Design review of an antibody Fv against an archaeal methyltransferase

The target is an archaeal putative ribosomal RNA large subunit methyltransferase H, possibly a single domain of it: MIRVVCVGRLKSEFALLQEEYLKRIRGLGKIEVIEVKQDKDILNHIKRGSTYVCDERGKELTSQEFSNLLKEDVNFVIGGPEGFSMDIPGERISFSKMTFSHQLFRIMLLEQIYRGLCILHNHPYPK

The starting Fv, with heavy chain (HC) and light chain (LC) each numbered sequentially: VH: EVQLVESGGGLVQPGRSLRLSCAASGFTVSENTMHWARQVPGKGLEWVSGIMQYGGDIEYADSVKGRFAMSRDNAKNSLYLEMNSLRTEDTALYYCAKELYNKRNPNLYGMDVWGQGTTVTVSS VL: DIQMTQSPSSLSASVGDRVTITCRASQSIFSRLSWYQQKPGKAPKLLINSATTLQSGVPPWFSGSGSGTDFTLTISSLQPEDFATYYCQQTRSDTLTFGQGTKVEIK

Predicted starting complex, target first:
């Protein structure tokens, strides 16, 4: 089971991309995306599973290293545009030292989840 | 010191109700996943219900679903189990327990703190 | 629900014996398995979490192994204080379940 707990809603363009990636991911595993209004509400939605907090200052992962996080039940946490106002328990992870908008970052996370599941299942990644 | 003390057990007739309490000290109940478990004398452990840390989502074993209601009172740092429509098979020693949570590798790791239990006897 | 099948239901052993208790899950629980020890008249005591991780203060002659669906608790040299009933429990699901228990008795 994969949970993605995010602060905020997507604009319609990004929501369409999210649905496409969710469709692909659901062919290989279970995923739930939970949108909260404020980062204080994140803890209410963290359930059983390892927790990783997406933070540009976190540990940078390769696609192979990221795929290993998907071997068990997992929670991913994405903050809002202003980051986190409180300490969220979890290991900090990063895809790049670069900064991305939180809406684009959510799509990138979903793409990496799909890629990671493809790696674990020896499934070819669509081009 | 981390401690759990159950109370409210007793002898009741089938079809009646009983409320169990669990007072916690040394930690904050709302920040921890908490459970009720029971044990029929001479038998194994049975999980009864659990309440998740923070958000407070509640789950029940099928054998008690619809009859038992778990709750917490954060101001009193306490848990409750309201047991309705009691049956003879509900006769047991009832424990409350705290689940182990590791902030460095966040997950839930089983019940590390248990109370001494309170006995419920359902008999006509 | 995830069913936990524990075996044997009881065993007799002498001090110094190697004791092995098995636990099988009806579906994969990864390593989300805990082992408990319970002595008569006492609350259960958590021995092992995550299938293999000993709790603080647990004697080193206890060990756990396995992942997926098949798990083992091993007592490498049984001591007088280890005569008790042992339970496995899956902690993957929000509806937790215990094994039936294994009573370890003196021979």
């Amino acid at each position: 089971m994969i949970r993605v707990v995010c602060v905020g809603r997507l604009k319609s363009e990004f929501a369409l991309l999210q649905e496409e990636y969710l469709k692909r991911i659901r062919g290989l595993g279970k995923i739930e995306v939970i949108e909260v209004k404020q980062d204080k509400d994140i803890l209410n939605h963290i359930k059983r599973g390892s927790t990783y907090v997406c933070d540009e200052r976190g540990k940078e992962l390769t696609s192979q290293e990221f795929s290993n996080l998907l071997k068990e039940d997992v929670n991913f946490v994405i903050g809002g545009p202003e980051g986190f106002s409180m300490d969220i328990p979890g290991e900090r992870i990063s895809f790049s030292k670069m900064t991305f908008s939180h809406q684009l970052f959510r799509i990138m996370l979903l793409e990496q989840i799909y890629r990671g599941l493809c790696i674990l299942h020896n499934h070819p990644y669509p081009k | 010191e981390v401690q759990l003390v159950e109370s409210g057990g007793g002898l009741v007739q089938p079809g009646r109700s009983l409320r169990l309490s669990c007072a916690a000290s040394g930690f904050t109940v709302s920040e921890n996943t908490m459970h009720w478990a029971r044990q029929v004398p001479g038998k194994g452990l049975e999980w009864v219900s659990g309440i998740m840390q923070y958000g407070g989502d509640i789950e029940y074993a099928d054998s008690v679903k619809g009859r038992f209601a778990m709750s917490r009172d954060n101001a009193k740092n306490s848990l409750y189990l309201e047991m309705n429509s009691l049956r003879t098979e509900d006769t047991a020693l009832y424990y409350c327990a705290k689940e182990l949570y590791n902030k460095r590798n966040p997950n839930l790791y089983g019940m590390d703190v248990w109370g001494q239990g309170t006995t419920v006897t359902v008999s006509s | 629900d995830i069913q936990m099948t524990q075996s044997p239901s009881s065993l007799s052993a002498s001090v110094g014996d190697r004791v092995t208790i098995t636990c099988r899950a009806s579906q994969s629980i990864f390593s989300r398995l805990s082992w408990y020890q319970q002595k008569p008249g006492k609350a259960p005591k958590l021995l092992i979490n995550s299938a293999t991780t000993l709790q603080s203060g647990v004697p080193p002659w206890f060990s756990g192994s396995g992942s997926g669906t098949d798990f083992t608790l091993t007592i490498s040299s049984l001591q007088p204080e280890d005569f008790a009933t042992y339970y496995c429990q899956q902690t993957r699901s929000d509806t937790l379940t215990f094994g039936q228990g294994t009573k370890v008795e003196i021979k």

All structures and outcomes here are computed predictions, not measurements, and real binding may differ.

The first trial mutates HC glycine 55 to tyrosine, HC aspartate 57 to glutamate and LC arginine 32 to tyrosine. Given these mutations, the model expects greatly diminished binding and cannot place the Fv reliably. In the parent sequence, HC Gly55 grazes target Asn44, HC Asp57 forms a salt bridge with target Lys47, and LC Arg32 forms one with target Glu72. Added bulk or lost charge could be responsible.

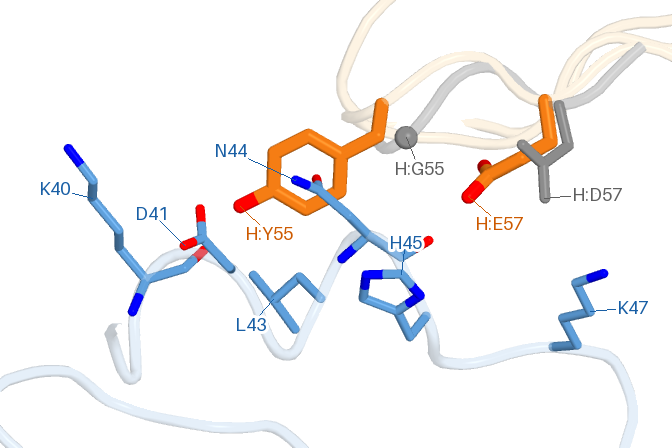
HC glycine 55 to tyrosine and aspartate 57 to glutamate on the parent's pose near target Asn44 and Lys47, with old side chains gray, new ones orange and target residues blue. These views use one predicted model apiece and draw its polar contacts as dashes; some don't hold up in repeat predictions, and the text doesn't count them.

The predicted effect of HC asparagine 107 to glutamate, in CDR-H3, is strongly detrimental. Asparagine packs against target Gly49 and hydrogen bonds to its backbone, whereas glutamate bonds to target Ser50. A longer, charged side chain that cannot donate a hydrogen bond probably fits this stretch poorly.

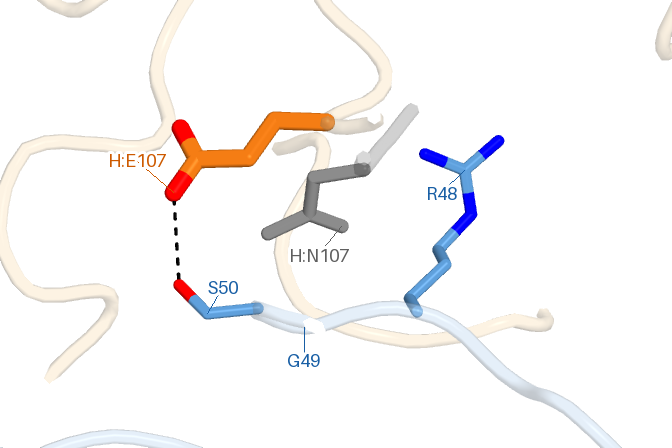
HC asparagine 107 to glutamate, with target Arg48, Gly49 and Ser50.

For LC arginine 32 to tyrosine alone, the computed result is much weaker binding, with no dependable pose. Tyrosine cannot replace this CDR-L1 residue's charge pairing with target Glu72. The mutation could account for the first trial by itself, which leaves the HC mutations there unjudged.

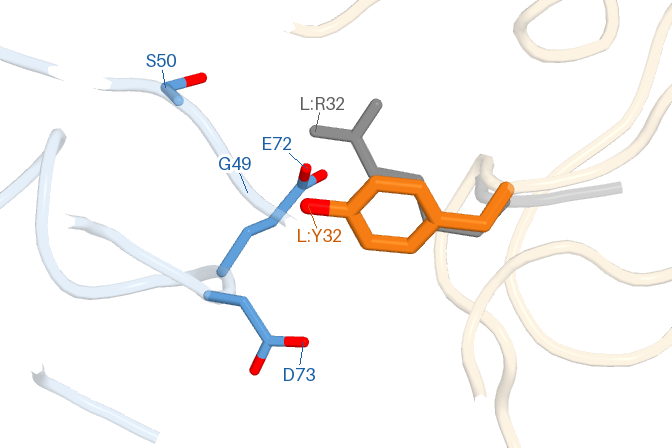
LC arginine 32 to tyrosine, with target Glu72 and Asp73.

For predicted binding, combining HC threonine 33 to proline, tyrosine 54 to glutamine and proline 106 to leucine is beneficial. HC position 33 loses a faint contact with target Arg48, and position 54 trades packing on target Leu43 for a brush with Asn44. HC Leu106 keeps target Pro89 but loses Gly90. Elsewhere, HC Glu59 gains a salt bridge with target Lys47, and HC Arg104 a backbone-to-backbone hydrogen bond with target Gly90. The benefit may come from the loops resettling, though no single mutation can be credited. This variant becomes the parent sequence.

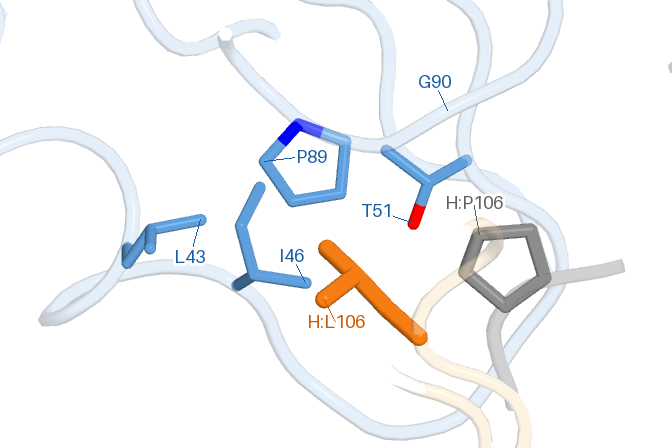
HC proline 106 to leucine, with target Thr51, Pro89 and Gly90.

Where HC glycine 55 to alanine, HC glycine 56 to aspartate and LC aspartate 94 to serine are made together, predicted affinity drops steeply and the pose becomes uncertain. The CDR-H2 glycines only skim target Asn44, while LC Asp94 packs and pairs its charge with target Lys47 and Arg48. Losing that charge is a plausible cause, but so is restricting the loop's backbone.

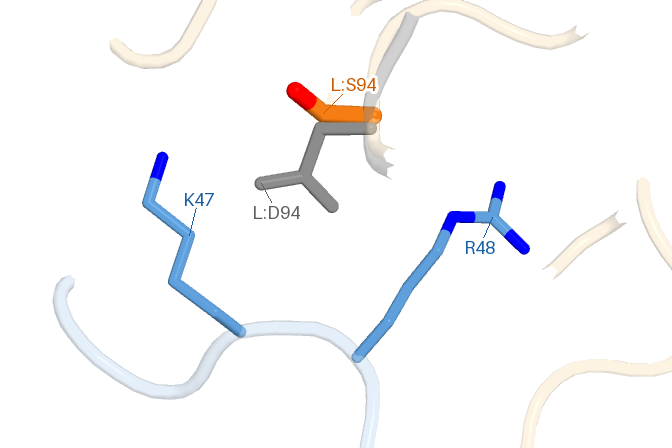
LC aspartate 94 to serine on the parent's pose, with target Lys47 and Arg48.

In CDR-H3, HC leucine 106 to asparagine strengthens modelled binding. Leucine packs on target Pro89, whereas asparagine packs on target Thr51 and hydrogen bonds to it and to the Gly49 backbone. HC Lys103 now covers target Pro89, forms a salt bridge with Asp87 and takes over the Gly90 backbone bond from HC Arg104. A small amide seems to suit this polar strand edge better than a hydrocarbon does. The mutation joins the parent sequence.

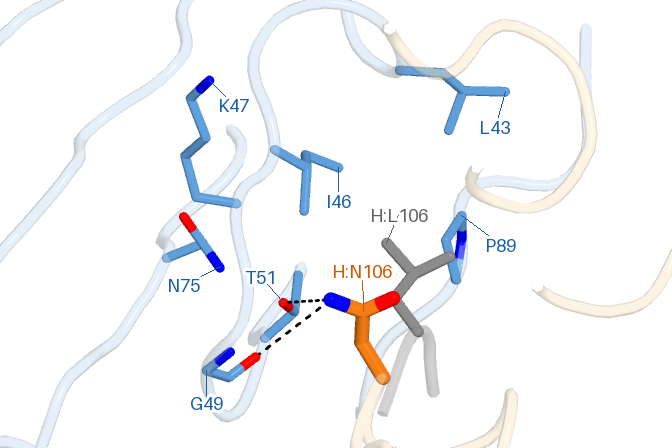
HC leucine 106 to asparagine, with target Gly49, Thr51 and Pro89.

Given LC serine 93 to threonine, the model expects essentially unaltered binding. This CDR-L3 position hydrogen bonds to target Arg48 through its own backbone, which either residue can do. HC Asn107 gains a bond to the backbone of target Ser50, while LC Asp94 loses one to that of target Arg48. The parent sequence keeps serine.

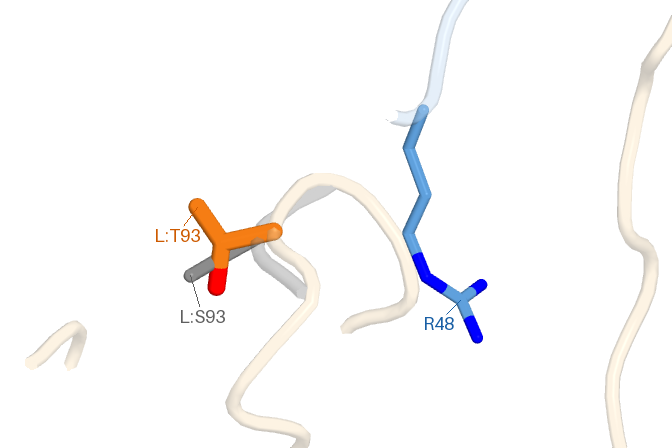
LC serine 93 to threonine, with target Arg48.

The predicted effect of HC asparagine 105 to proline is highly unfavorable. The backbone of HC Asn105 bonds to that of target Thr51, but proline, which has no amide hydrogen and restricts the chain, makes no lasting contact. Neighboring HC residues 104, 106 and 107 lose hydrogen bonds to target Glu91, Gly49 and Ser50, respectively, suggesting that the loop shifts. New packing by HC Gln54 on target Leu43 and HC Tyr101 on target Pro89 does not compensate.

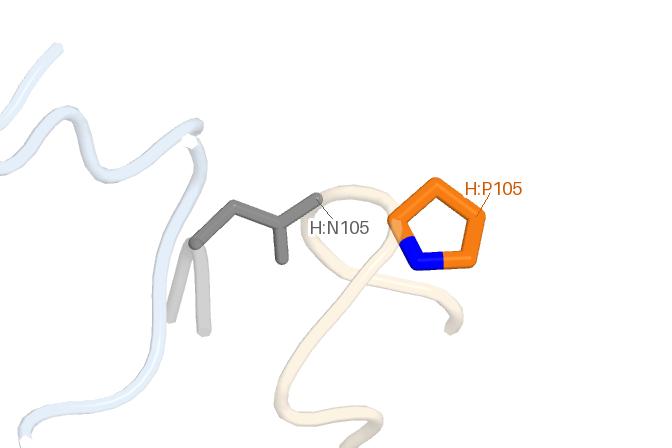
HC asparagine 105 to proline, with the old binder laid onto the new pose and no target residue near enough to draw.

For LC arginine 92 to lysine, in CDR-L3, the computed result is weaker binding. Both residues form a salt bridge with target Asp73, so the contacts do not explain the difference. Arginine's broader guanidinium group may engage the carboxylate better.

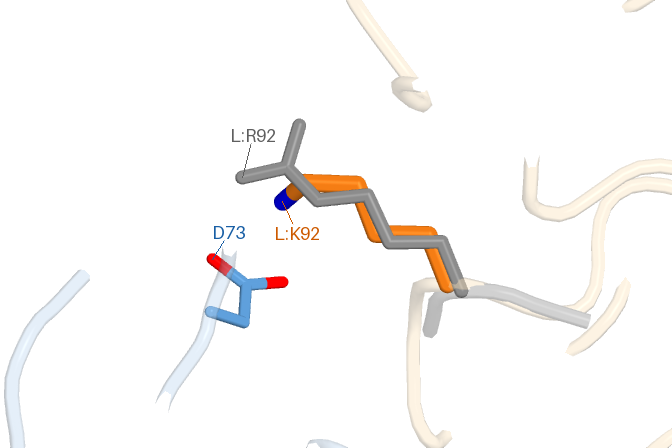
LC arginine 92 to lysine, with target Asp73.

For predicted binding, the combination of HC lysine 103 to leucine, HC arginine 104 to tyrosine and LC phenylalanine 30 to proline is very detrimental, leaving no reliable pose. Leucine cannot reproduce the salt bridge from HC Lys103 to target Asp87. The backbone bond from HC Arg104 to target Glu91 and the packing of LC Phe30 on target Glu72 are also at stake, so the cause is unresolved.

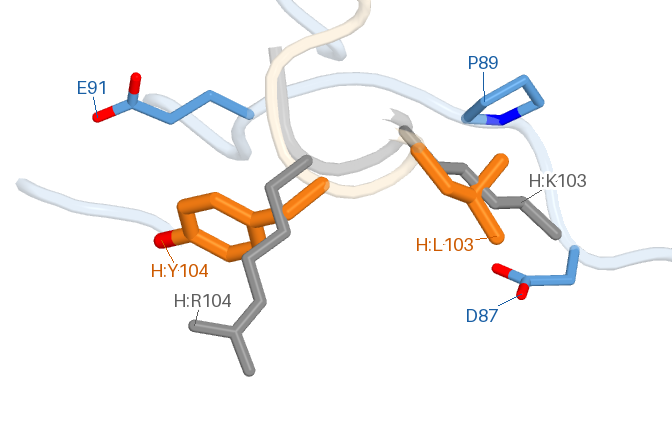
HC lysine 103 to leucine and arginine 104 to tyrosine, with target Asp87, Pro89 and Glu91.

Where HC glutamate 99 is mutated to aspartate, predicted affinity falls sharply and the Fv has no trustworthy placement. Glutamate, at the base of CDR-H3, forms a salt bridge with target Arg48. Aspartate keeps the charge but is one methylene shorter, so reach probably matters here.

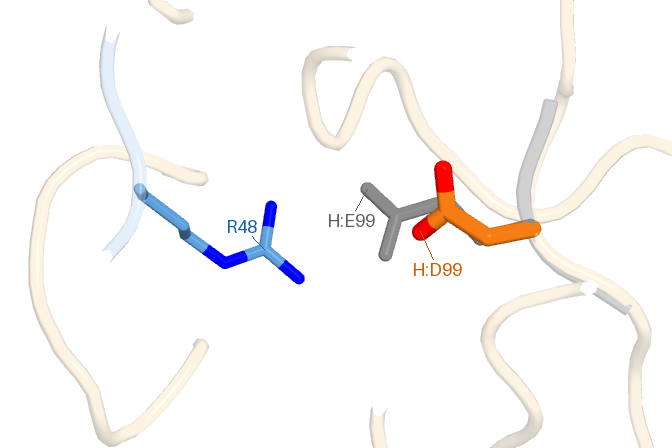
HC glutamate 99 to aspartate on the parent's pose, with target Arg48.

In CDR-L3, LC aspartate 94 to glutamate leaves modelled binding about as it is. Glutamate still packs on target Lys47 and Arg48 and bonds to the Arg48 backbone, although the salt bridge disappears. HC Asn107 gains a bond to the target's Ser50 backbone as HC Asn106 loses its bond to target Gly49. That salt bridge therefore looks dispensable when the other contacts hold. The parent sequence retains aspartate.

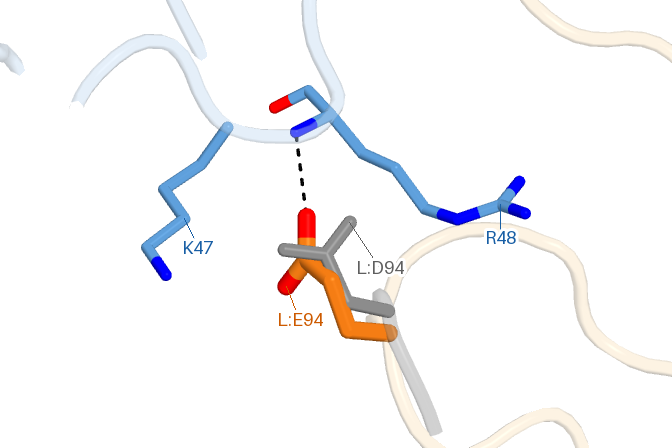
LC aspartate 94 to glutamate, with target Lys47 and Arg48.

Given HC histidine 35 to glutamine, LC phenylalanine 30 to tyrosine and LC arginine 92 to isoleucine, the model expects far poorer binding and settles on no clear pose. HC His35 lies at the fringe of target Arg48, and LC Phe30 rests on target Glu72. Removing the salt bridge from LC Arg92 to target Asp73 is a likely contributor, since even lysine is unfavorable there, but this trial does not isolate it.

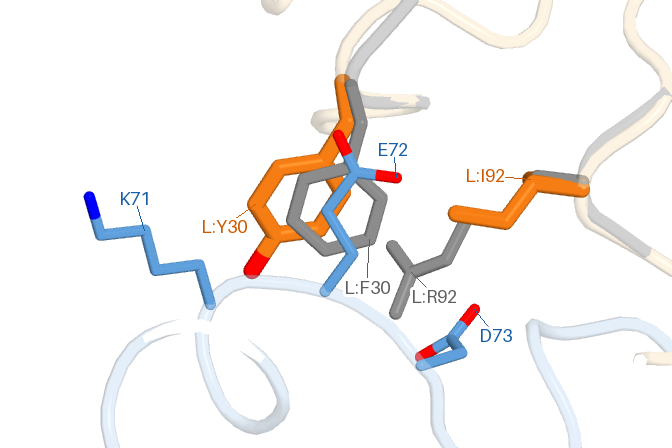
LC phenylalanine 30 to tyrosine and arginine 92 to isoleucine on the parent's pose, with target Glu72 and Asp73.

The predicted effect of HC arginine 104 to tyrosine with LC phenylalanine 30 to leucine and LC leucine 96 to aspartate is severely detrimental, and the pose is unreliable. In the parent sequence, these positions contact target Glu91, Glu72 and Arg48, respectively. Aspartate might seem a natural partner for target Arg48, but it replaces hydrophobic packing with a charge that could be costly to bury. Either accompanying mutation may also contribute.

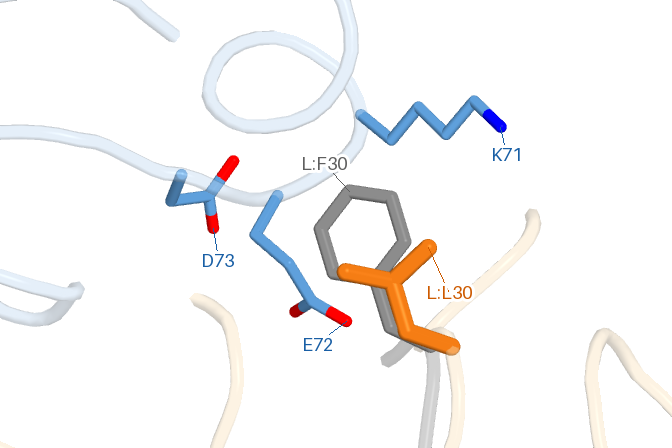
LC phenylalanine 30 to leucine, with target Lys71, Glu72 and Asp73.

For HC glutamate 59 to leucine, LC phenylalanine 30 to asparagine and LC arginine 32 to glycine, the computed result is much weaker binding. LC Asn30 still packs on target Glu72, but HC Leu59 and LC Gly32 give up the salt bridges to target Lys47 and Glu72. LC Ser93 and Asp94 also lose their hydrogen bond and salt bridge, respectively, to target Arg48. A new hydrogen bond from LC Ser31 to target Glu72 and packing by LC Arg92 on target Asp73 appear to be poor substitutes.

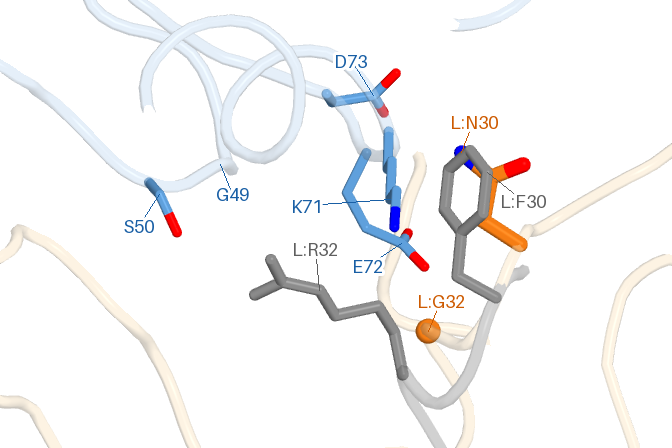
LC phenylalanine 30 to asparagine and arginine 32 to glycine, with target Glu72 and Asp73.

For predicted binding, LC arginine 92 to glutamine is strongly detrimental. The salt bridge with target Asp73 becomes a neutral hydrogen bond. Taken with the milder loss for lysine, this suggests that positive charge matters most here and that arginine's shape adds to it.

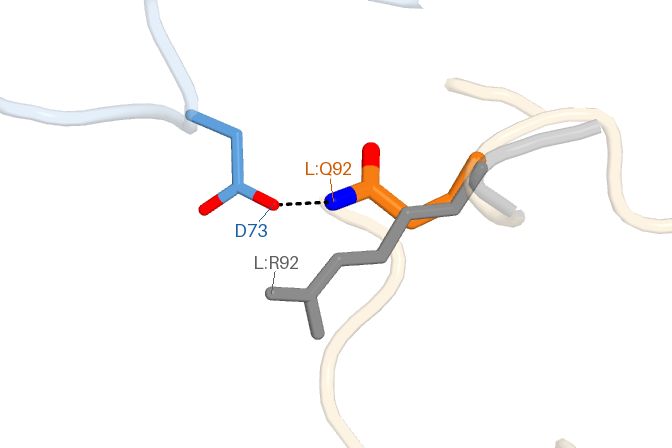
LC arginine 92 to glutamine, with target Asp73.

The best design carries HC threonine 33 to proline, tyrosine 54 to glutamine and proline 106 to asparagine, with the LC unchanged. Its modelled interface is confident, and it is predicted to bind far better than the starting Fv.

Its sequence is: VH: EVQLVESGGGLVQPGRSLRLSCAASGFTVSENPMHWARQVPGKGLEWVSGIMQQGGDIEYADSVKGRFAMSRDNAKNSLYLEMNSLRTEDTALYYCAKELYNKRNNNLYGMDVWGQGTTVTVSS VL: DIQMTQSPSSLSASVGDRVTITCRASQSIFSRLSWYQQKPGKAPKLLINSATTLQSGVPPWFSGSGSGTDFTLTISSLQPEDFATYYCQQTRSDTLTFGQGTKVEIK

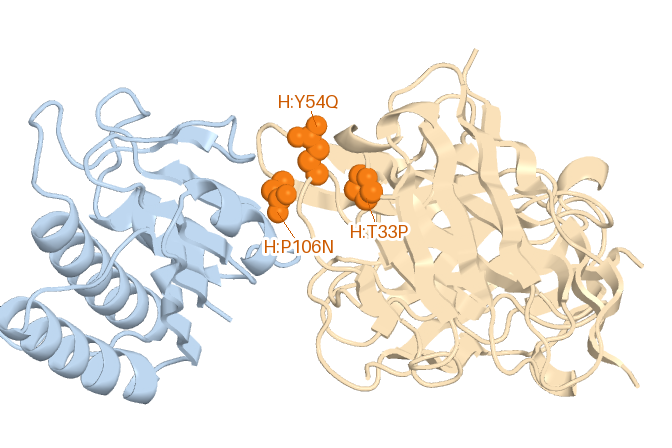
The final complex, with the target pale blue, the binder pale orange and side chains that differ from the start as orange spheres.

Against this target, the predictions favor matched charges around a hydrogen-bonded CDR-H3. Target Arg48 is the hub, met by the full reach of HC Glu99, packing from HC Leu108 and LC Leu96, and the backbones of LC Thr91 and Ser93. Target Glu72 and Asp73 call for arginines at LC 32 and 92. Along target Gly49 to Thr51, small neutral amides are preferred at HC 106 and 107, while the backbone of HC 103 to 105 pairs with target Gly90, Glu91 and Thr51. HC Glu59 against target Lys47, HC Lys103 against target Asp87 and LC Phe30 on target Glu72 are sensible to keep, although none is tested alone.

The predictions tolerate threonine at LC 93 and glutamate at LC 94. They argue against shortening HC Glu99, putting proline at HC 105 or glutamate at HC 107, and removing the positive charge at LC 32 or 92.